Target, a lipoprotein from Pseudomonas: MLKNIVAVIAFACAPAWAAKTPEPFTGIDYSGRYECNGKDSHIGAFKGVVDMQLNAKQSTGKYGAYSFILTLEDKSRYDGFAAATSDILAVYFAHTDPALKDYGIGVAQLVPTPEGKASFIKYYYGPEYEGGGHGMEHCVRS

Starting minibinder, 69 residues: MDEVFVPVFNKKGELLYTYDIEEEEFNKRRKEQGVKFVASVDSEDDLLYAYHYRDKEGNIYLMVIRKKQ

Structure prediction before any mutation:
């Protein structure tokens, strides 16, 4: 009479499914202060400053994550965040007063100036503020 | 074939993850979840598009498409 000896192979298989150490950020760091000139469907021409700062803890591999803060000449502020891969930048932004419903999305391609400074033209749309608005801003890193 | 980049942020603006998938697959997943676009924007030359929607948990999806010429 053979007794079955079930050899339970308990794989210590932790390595195969264990969390990987996040890959460090290897993309281009677009952090900096940008001087911006734009055109908005509601207010016309405007000037501002964009501050972008890489969040290293949320950036990994080719993907950069950034805070994105636009301050206009009248001190109006739009707080947001951005993500970049290669030369593509995606932005979400909102006016600091949420009652205005002045928020939106933007898309940009990052291109160096002839002098080698980072720059972009952001095209944006805000769906609610004054029935919806759109515009662009050209930003050059100082 | 179009290039698609989909960063996803939580309500606090923290980047959770990114999708790097074809536009058809993104739209399939979006429709299966019953989510519709909130806003869209395109560049002046029509080569770069972005879409925005929010899921049930309040996560913000920015879908950016770069069209091939």
């Amino acid at each position: 009479m053979l007794k079955n000896i079930v050899a339970v192979i308990a794989f210590a298989c932790a390595p195969a499914w264990a969390a990987k150490t996040p890959e460090p950020f290897t993309g281009i760091d677009y952090s900096g202060r940008y001087e911006c000139n734009g055109k908005d469907s509601h207010i016309g021409a405007f000037k501002g400053v964009v501050d972008m700062q890489l969040n290293a803890k949320q950036s990994t591999g080719k993907y950069g994550a950034y805070s994105f803060i636009l301050t206009l000449e009248d001190k109006s502020r739009y707080d947001g965040f951005a993500a970049a891969t290669s030369d593509i930048l995606a932005v979400y932004f909102a006016h600091t007063d949420p009652a205005l419903k002045d928020y939106g999305i933007g898309v940009a391609q990052l291109v160096p100036t002839p002098e080698g400074k980072a720059s972009f033209i952001k095209y944006y749309y805000g769906p609610e503020y004054e029935g919806g608005g759109h515009g662009m801003e050209h930003c050059v890193r100082s | 074939m179009d290039e698609v980049f989909v960063p996803v942020f939580n309500k606090k603006g923290e980047l959770l993850y990114t999708y790097d998938i074809e536009e058809e697959e993104f739209n399939k997943r979006r429709k299966e979840q019953g989510v519709k676009f909130v806003a869209s924007v395109d560049s002046e030359d029509d080569l770069l598009y972005a879409y925005h929607y929010r899921d049930k948990e309040g996560n913000i999806y920015l879908m950016v498409i770069r069209k091939k010429q």

The site is a largely hydrophobic surface built mainly from β-strands. On the target, small side chains such as Ala65, Ala83 and Ala90 lie among the larger Tyr63, Phe81, Ile88, Ile105, Val107 and Tyr123, while Lys62 and Asp87 offer charges from loops and Gln58 sits in a helix. The binder meets this surface chiefly with its own five strands.

All structures here are computed, and every effect on binding is a judgment drawn from a modelled interface, with nothing measured. Each mutant is compared with the parent sequence, meaning the best design so far, and its changes are carried forward only if it scores above that parent.

Problem: What happens when F5A and F9W are made together in the binder's first strand?

Solution: The mutant is predicted to bind far worse. In the parent, binder Phe5 rests against target Tyr63, Ala83, Ala84 and Thr85, and binder Phe9 covers target Phe81, Ala82 and Ala83. The mutant cannot be placed reliably. Removing one ring may leave a hollow and enlarging the other may cause crowding, but the two effects cannot be separated.

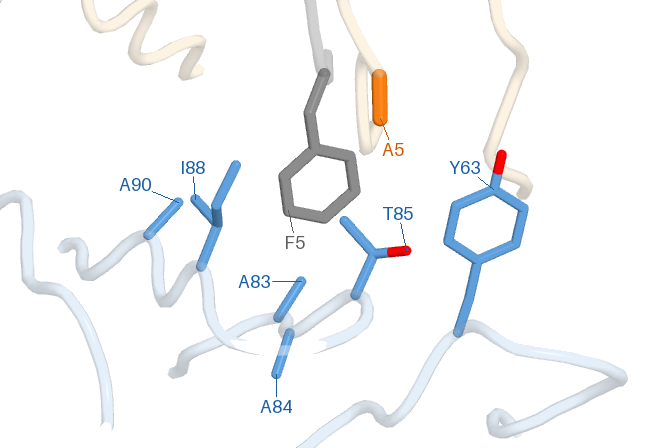
F5A overlaid on the parent's pose near target Tyr63, Ala83 and Thr85, with the old side chain gray, the new one orange and target residues blue. Here and below, any dashes link polar atoms that lie close in one sampled model; only those that persist from model to model count as bonds in the text.

Problem: How does L15S, in a binder loop, affect the complex?

Solution: Predicted binding is reduced. Binder Leu15 makes a backbone hydrogen bond to target Gln58 and leans on target Ala65. Serine keeps the bond but loses the Ala65 contact, which suggests that the nonpolar side chain contributes something of its own.

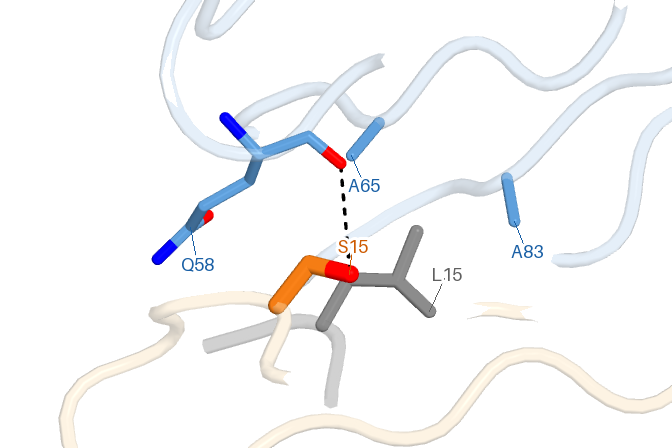
L15S beside target Gln58, Ala65 and Ala83.

Problem: What does exchanging one ring for another, F9H, do in the first strand?

Solution: It is expected to reduce affinity. Binder Phe9 lies over target Phe81, Ala82 and Ala83, whereas the histidine mutant has no dependable pose. A smaller, more polar ring probably suits this nonpolar patch less well.

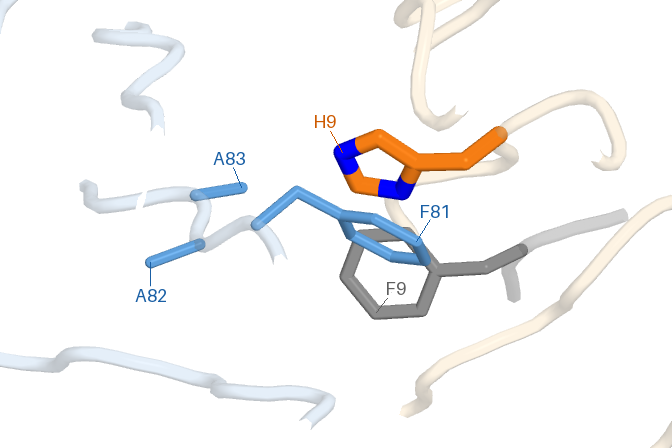
F9H with target Phe81, Ala82 and Ala83.

Problem: What about F5N, on the same strand?

Solution: This mutant scores far below the parent sequence. The fit of binder Phe5 against target Tyr63 and Ala83 through Thr85 gives way to an uncertain placement. Asparagine is short and polar, and likely cannot replace the broad surface that a six-membered aromatic ring buries.

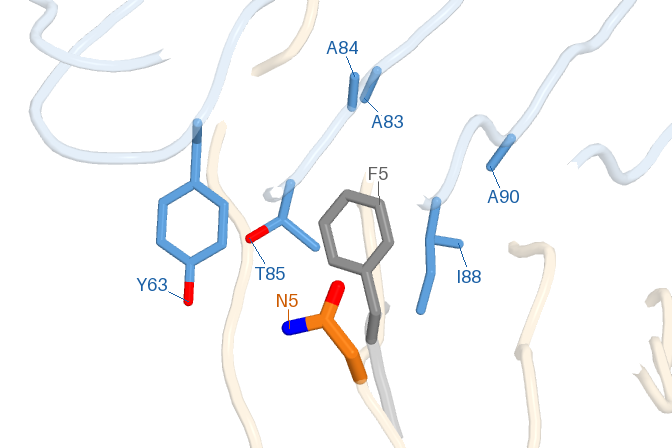
F5N superimposed on the parent's pose, among target Tyr63, Ala83, Thr85 and Ile88.

Problem: Suppose G13V, in a loop, is paired with V41Q, in the third strand. What follows?

Solution: The pair is predicted to destabilize the complex severely. Binder Gly13 only grazes target Phe81, while binder Val41 sits against target Val107 and Tyr123; the mutant finds no convincing position. Glutamine may bring an amide into a hydrophobic contact, or valine may strain a loop that relies on glycine's flexibility.

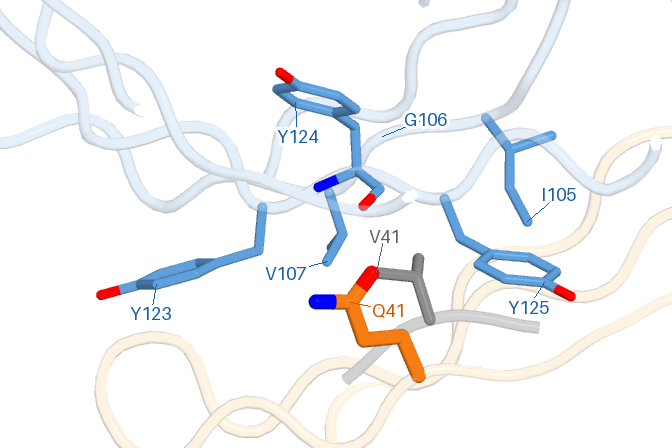
V41Q laid onto the parent's pose, near target Ile105, Val107 and Tyr123.

Problem: How does the third strand respond to S40I?

Solution: The mutant is predicted to bind worse. Neither serine nor isoleucine at binder position 40 keeps a consistent contact with the target, so the contacts do not explain the loss.

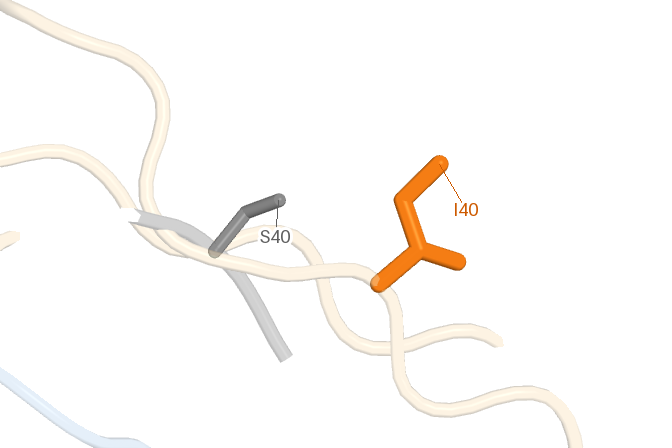
S40I, with the parent binder laid onto the mutant's pose and no target residue near enough to draw.

Problem: And if S40Y is combined with S43M in the following loop?

Solution: Predicted binding is reduced. Binder Ser40 and Ser43 have no lasting target partners in the parent, and the mutant's placement is unreliable. The contacts reveal neither the cause nor the change responsible.

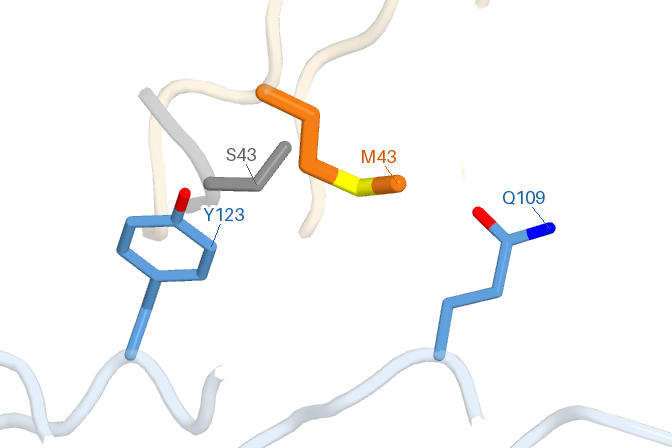
S43M overlaid on the parent's pose, with target Gln109 and Tyr123.

Problem: What comes of replacing two acidic residues, with D20I in the second strand and E44W in a loop?

Solution: The mutant scores below its parent. Binder Asp20 forms a salt bridge with target Lys62, while binder Glu44 has no regular partner. No trustworthy pose emerges after the changes. Isoleucine cannot form that bridge, a plausible cost, although the tryptophan may also matter.

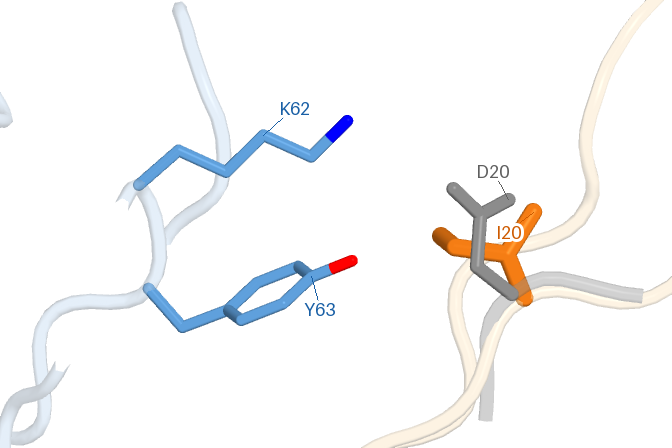
D20I next to target Lys62 and Tyr63.

Problem: Where do E3K and F5Y, both in the first strand, leave the design?

Solution: Predicted binding is essentially unchanged, so the parent sequence stays. Binder Glu3 brushes target Ile88, and Lys3 has no stable contact. Binder Tyr5 retains packing with target Tyr63, Ala83 and Thr85, adds Ile88, and hydrogen-bonds to the backbone of Ala84. Keeping the six-membered ring appears to preserve the fit.

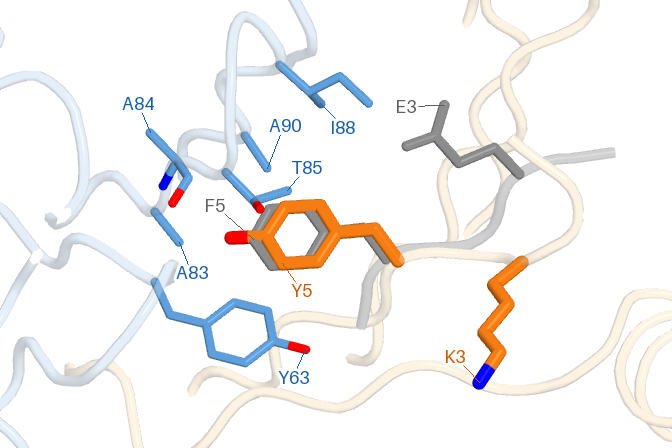
F5Y and E3K, with target Tyr63, Ala84, Thr85 and Ile88.

Problem: What if S40I is joined by L48Y in the fourth strand?

Solution: A large drop in affinity is expected. Binder Ser40 has no settled contact, and binder Leu48 lightly touches target Val107, Ala108 and Gln109; the mutant lacks a reliable pose. Since S40I alone costs less, tyrosine probably adds to the damage, perhaps because its rigid ring fits poorly here.

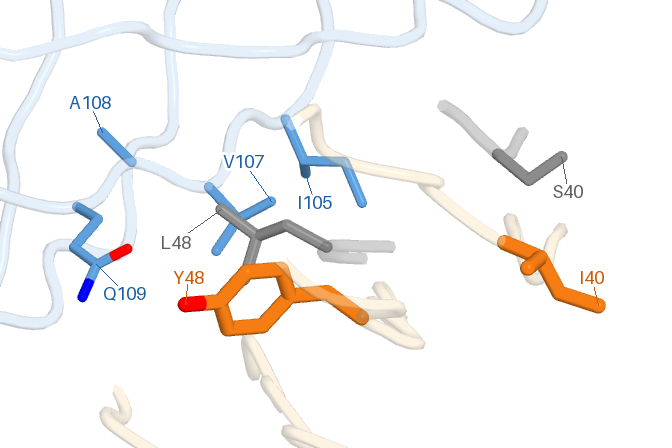
L48Y and S40I, with target Val107, Ala108 and Gln109.

Problem: How does the first strand fare with F5H?

Solution: The mutant is predicted to bind much worse. Binder Phe5 nestles against target Tyr63 and Ala83 through Thr85, but with histidine the docking becomes doubtful. Aromaticity alone seems insufficient, since histidine's ring is smaller and more polar than that of phenylalanine or tyrosine.

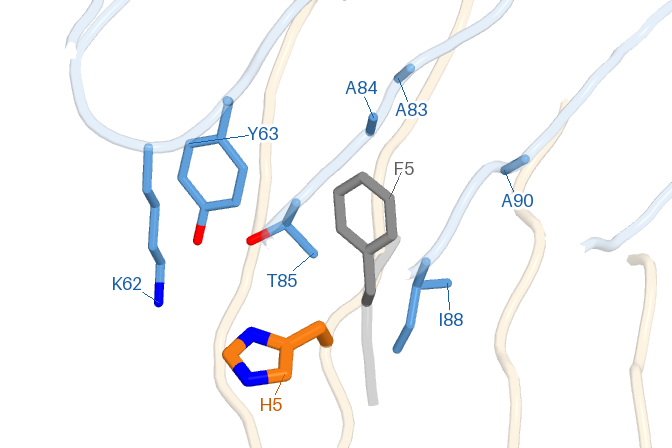
F5H placed on the parent's pose, near target Tyr63, Ala83 and Thr85.

Problem: What results from the loop change L15H together with S40F in the third strand?

Solution: Predicted binding falls sharply. In the parent, binder Leu15 engages target Gln58 and Ala65, and binder Ser40 holds no steady contact. The mutant has no clear pose. Other substitutions at each position are unfavorable on their own, so both changes may contribute.

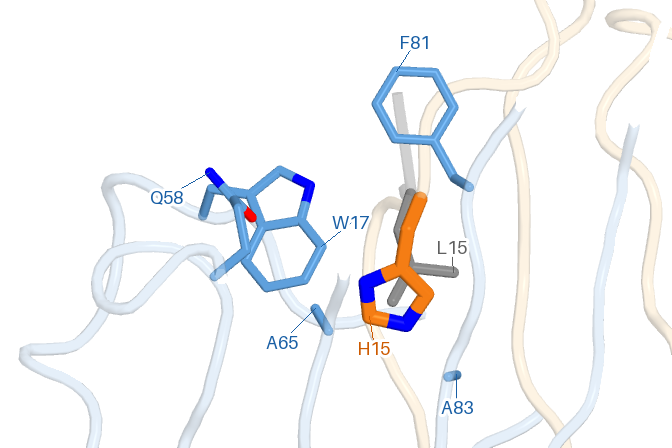
L15H among target Gln58, Ala65, Phe81 and Ala83.

Problem: What do T18A in the second strand and D42K in the third do together?

Solution: They are expected to enhance affinity greatly, and both enter the parent sequence. Binder Ala18 lies against target Tyr63 as threonine did, and binder Lys42 skims target Tyr123 as aspartate did. Elsewhere, binder His52 gains contact with target Tyr92. A smaller residue might let the strand settle closer, or the charge reversal might help, but the contacts leave the size of the gain unexplained.

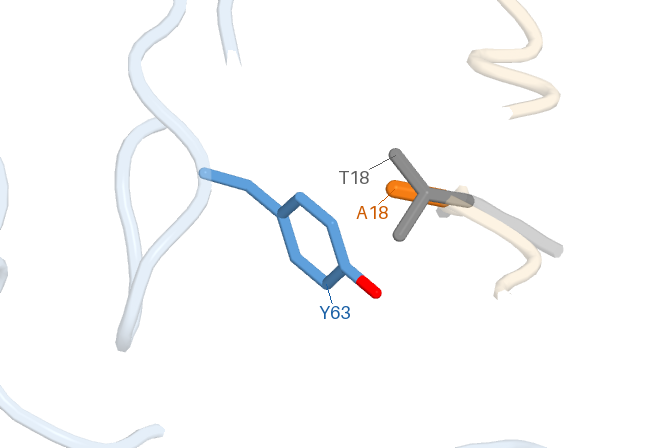
T18A beside target Tyr63.

Problem: How does the new parent take F9L in the first strand with L48W in the fourth?

Solution: This mutant scores far below it. Binder Phe9 spans target Phe81 through Ala83, whereas Leu9 scarcely reaches Phe81, and binder Ile60 loses its Phe81 contact too. At binder position 48, tryptophan keeps target Val107 and Gln109 but trades Ala108 for Ile88. Uncovering Phe81 is a likely cost, though neither change is tested alone.

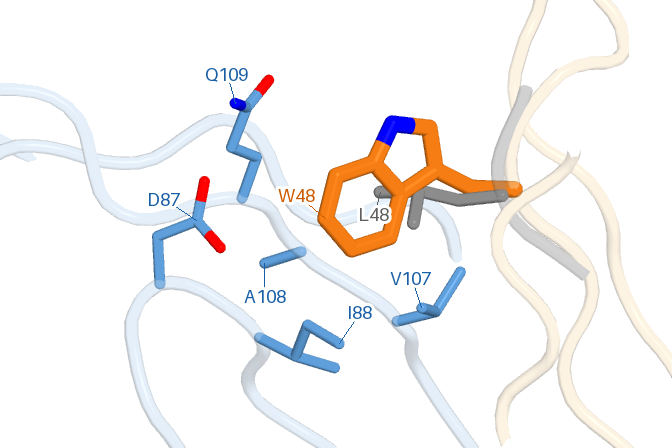
L48W with target Ile88, Val107, Ala108 and Gln109.

Problem: What is the effect of Y19F in the second strand plus L62I in the fifth?

Solution: Predicted binding is improved, and both changes are kept. Binder Tyr19 grazes target Trp17 and Tyr63, and Phe19 only the latter. Binder Ile62 retains leucine's contacts with target Ala90, Val91 and Ile105 but gives up Tyr92. Target Pro127 now meets binder Val38 in place of Ala39, and binder Val64 loses target Ala90. The binder may be seated a little differently, but no single contact accounts for the gain.

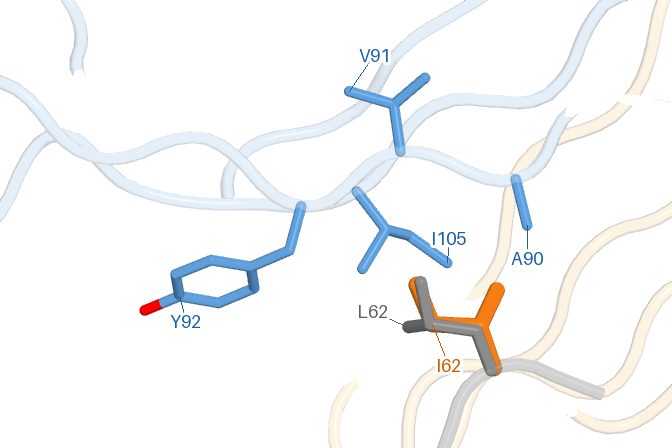
L62I among target Ala90, Val91, Tyr92 and Ile105.

Problem: What does V64I do in the fifth strand?

Solution: It scores about level with the parent and is not carried forward. Binder Ile64 keeps valine's contacts with target Ile88 and Val107 and also reaches Ala90. Binder Asp20 gains a backbone hydrogen bond to target Tyr63, and binder Arg54 a hydrogen bond to target Tyr92. Added contacts need not raise predicted affinity.

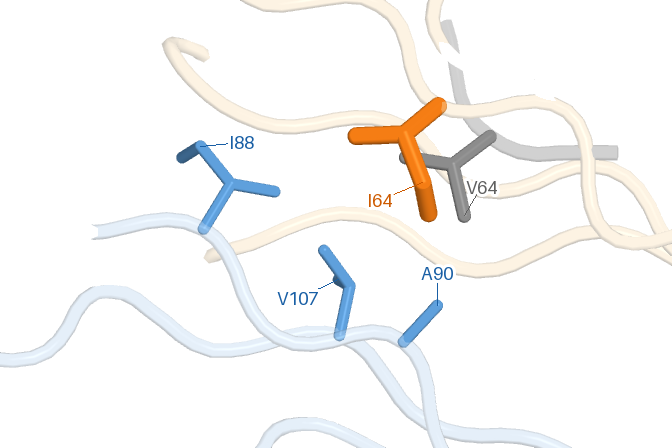
V64I near target Ile88, Ala90 and Val107.

Problem: How do F5Q in the first strand and S40Y in the third turn out?

Solution: They are predicted to destabilize the complex strongly. In the parent, binder Phe5 still rests on target Tyr63 and Ala83 through Thr85, and binder Ser40 just reaches target Tyr125. The mutant cannot be positioned with confidence. The result fits the other losses of the Phe5 ring, although S40Y may share the blame.

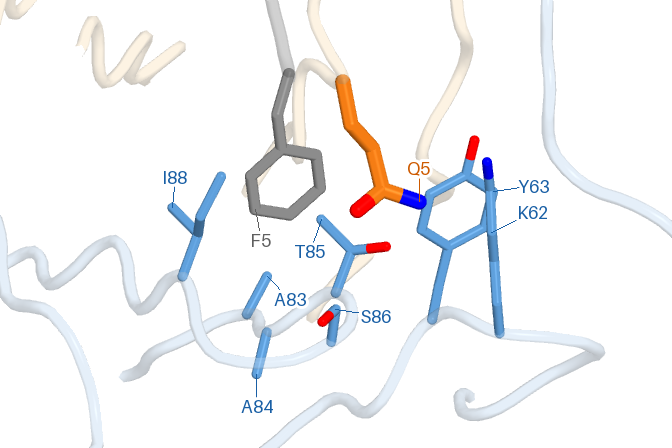
F5Q superimposed on the parent's pose, with target Tyr63, Ala83 and Thr85.

Problem: What follows from V8I in the first strand?

Solution: The mutant is predicted to bind better, and the change is retained. Binder Val8 has no persistent target contact, but Ile8 meets target Trp17. Along that same target loop, binder Tyr17 gains contact with Ala19 and binder Arg29 hydrogen-bonds to the backbone of Ala16. Binder Asp20 also adds a backbone hydrogen bond to target Tyr63. The longer side chain plausibly helps hold the tryptophan and its loop against the binder.

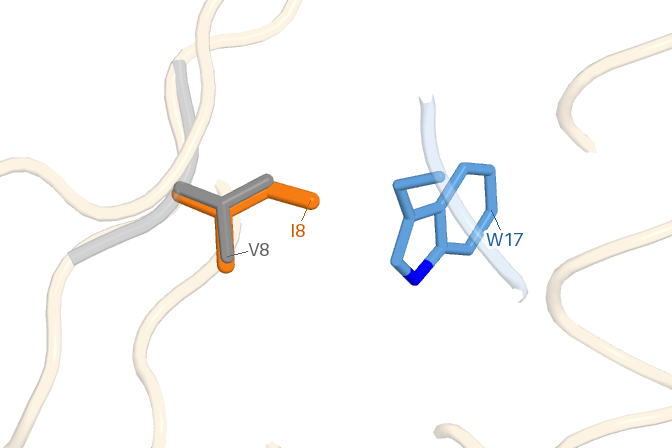
V8I beside target Trp17.

The best design carries V8I, T18A, Y19F, D42K and L62I. Its interface is modelled with confidence, and it is predicted to bind far better than the start.

Final sequence: MDEVFVPIFNKKGELLYAFDIEEEEFNKRRKEQGVKFVASVKSEDDLLYAYHYRDKEGNIYIMVIRKKQ

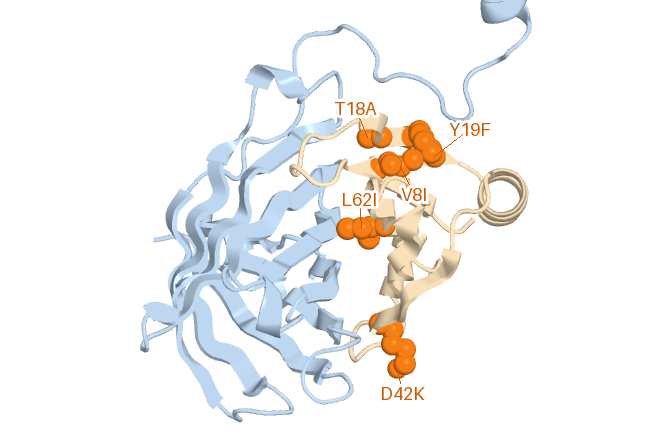
The final complex, with the target pale blue, the binder pale orange and side chains that differ from the start as orange spheres.

What does this target want from a binder? The predictions favor six-membered aromatic rings on the binder's first strand: Phe5 against target Tyr63 and Ala83 through Thr85, with tyrosine apparently tolerated, and Phe9 over target Phe81 through Ala83. They also favor binder Leu15 against target Ala65 and binder Ile8 against target Trp17.

Aliphatic binder residues, Val41, Leu48, Ile62 and Val64, cover the target surface around Ile88, Ala90, Ile105 and Val107, while binder Asp20 and Arg66 pair with target Lys62 and Asp87, respectively; most of these are not tested singly. Binder Ala18 with Lys42, and Phe19 with Ile62, are supported only as pairs.

The predictions argue against small or strongly polar side chains at binder positions 5, 9 and 15, and against bulk at position 40, even though it hardly meets the target. More tentatively, since the evidence comes from paired changes, they disfavor aromatic rings at binder position 48, glutamine at 41 and removal of the charge at 20.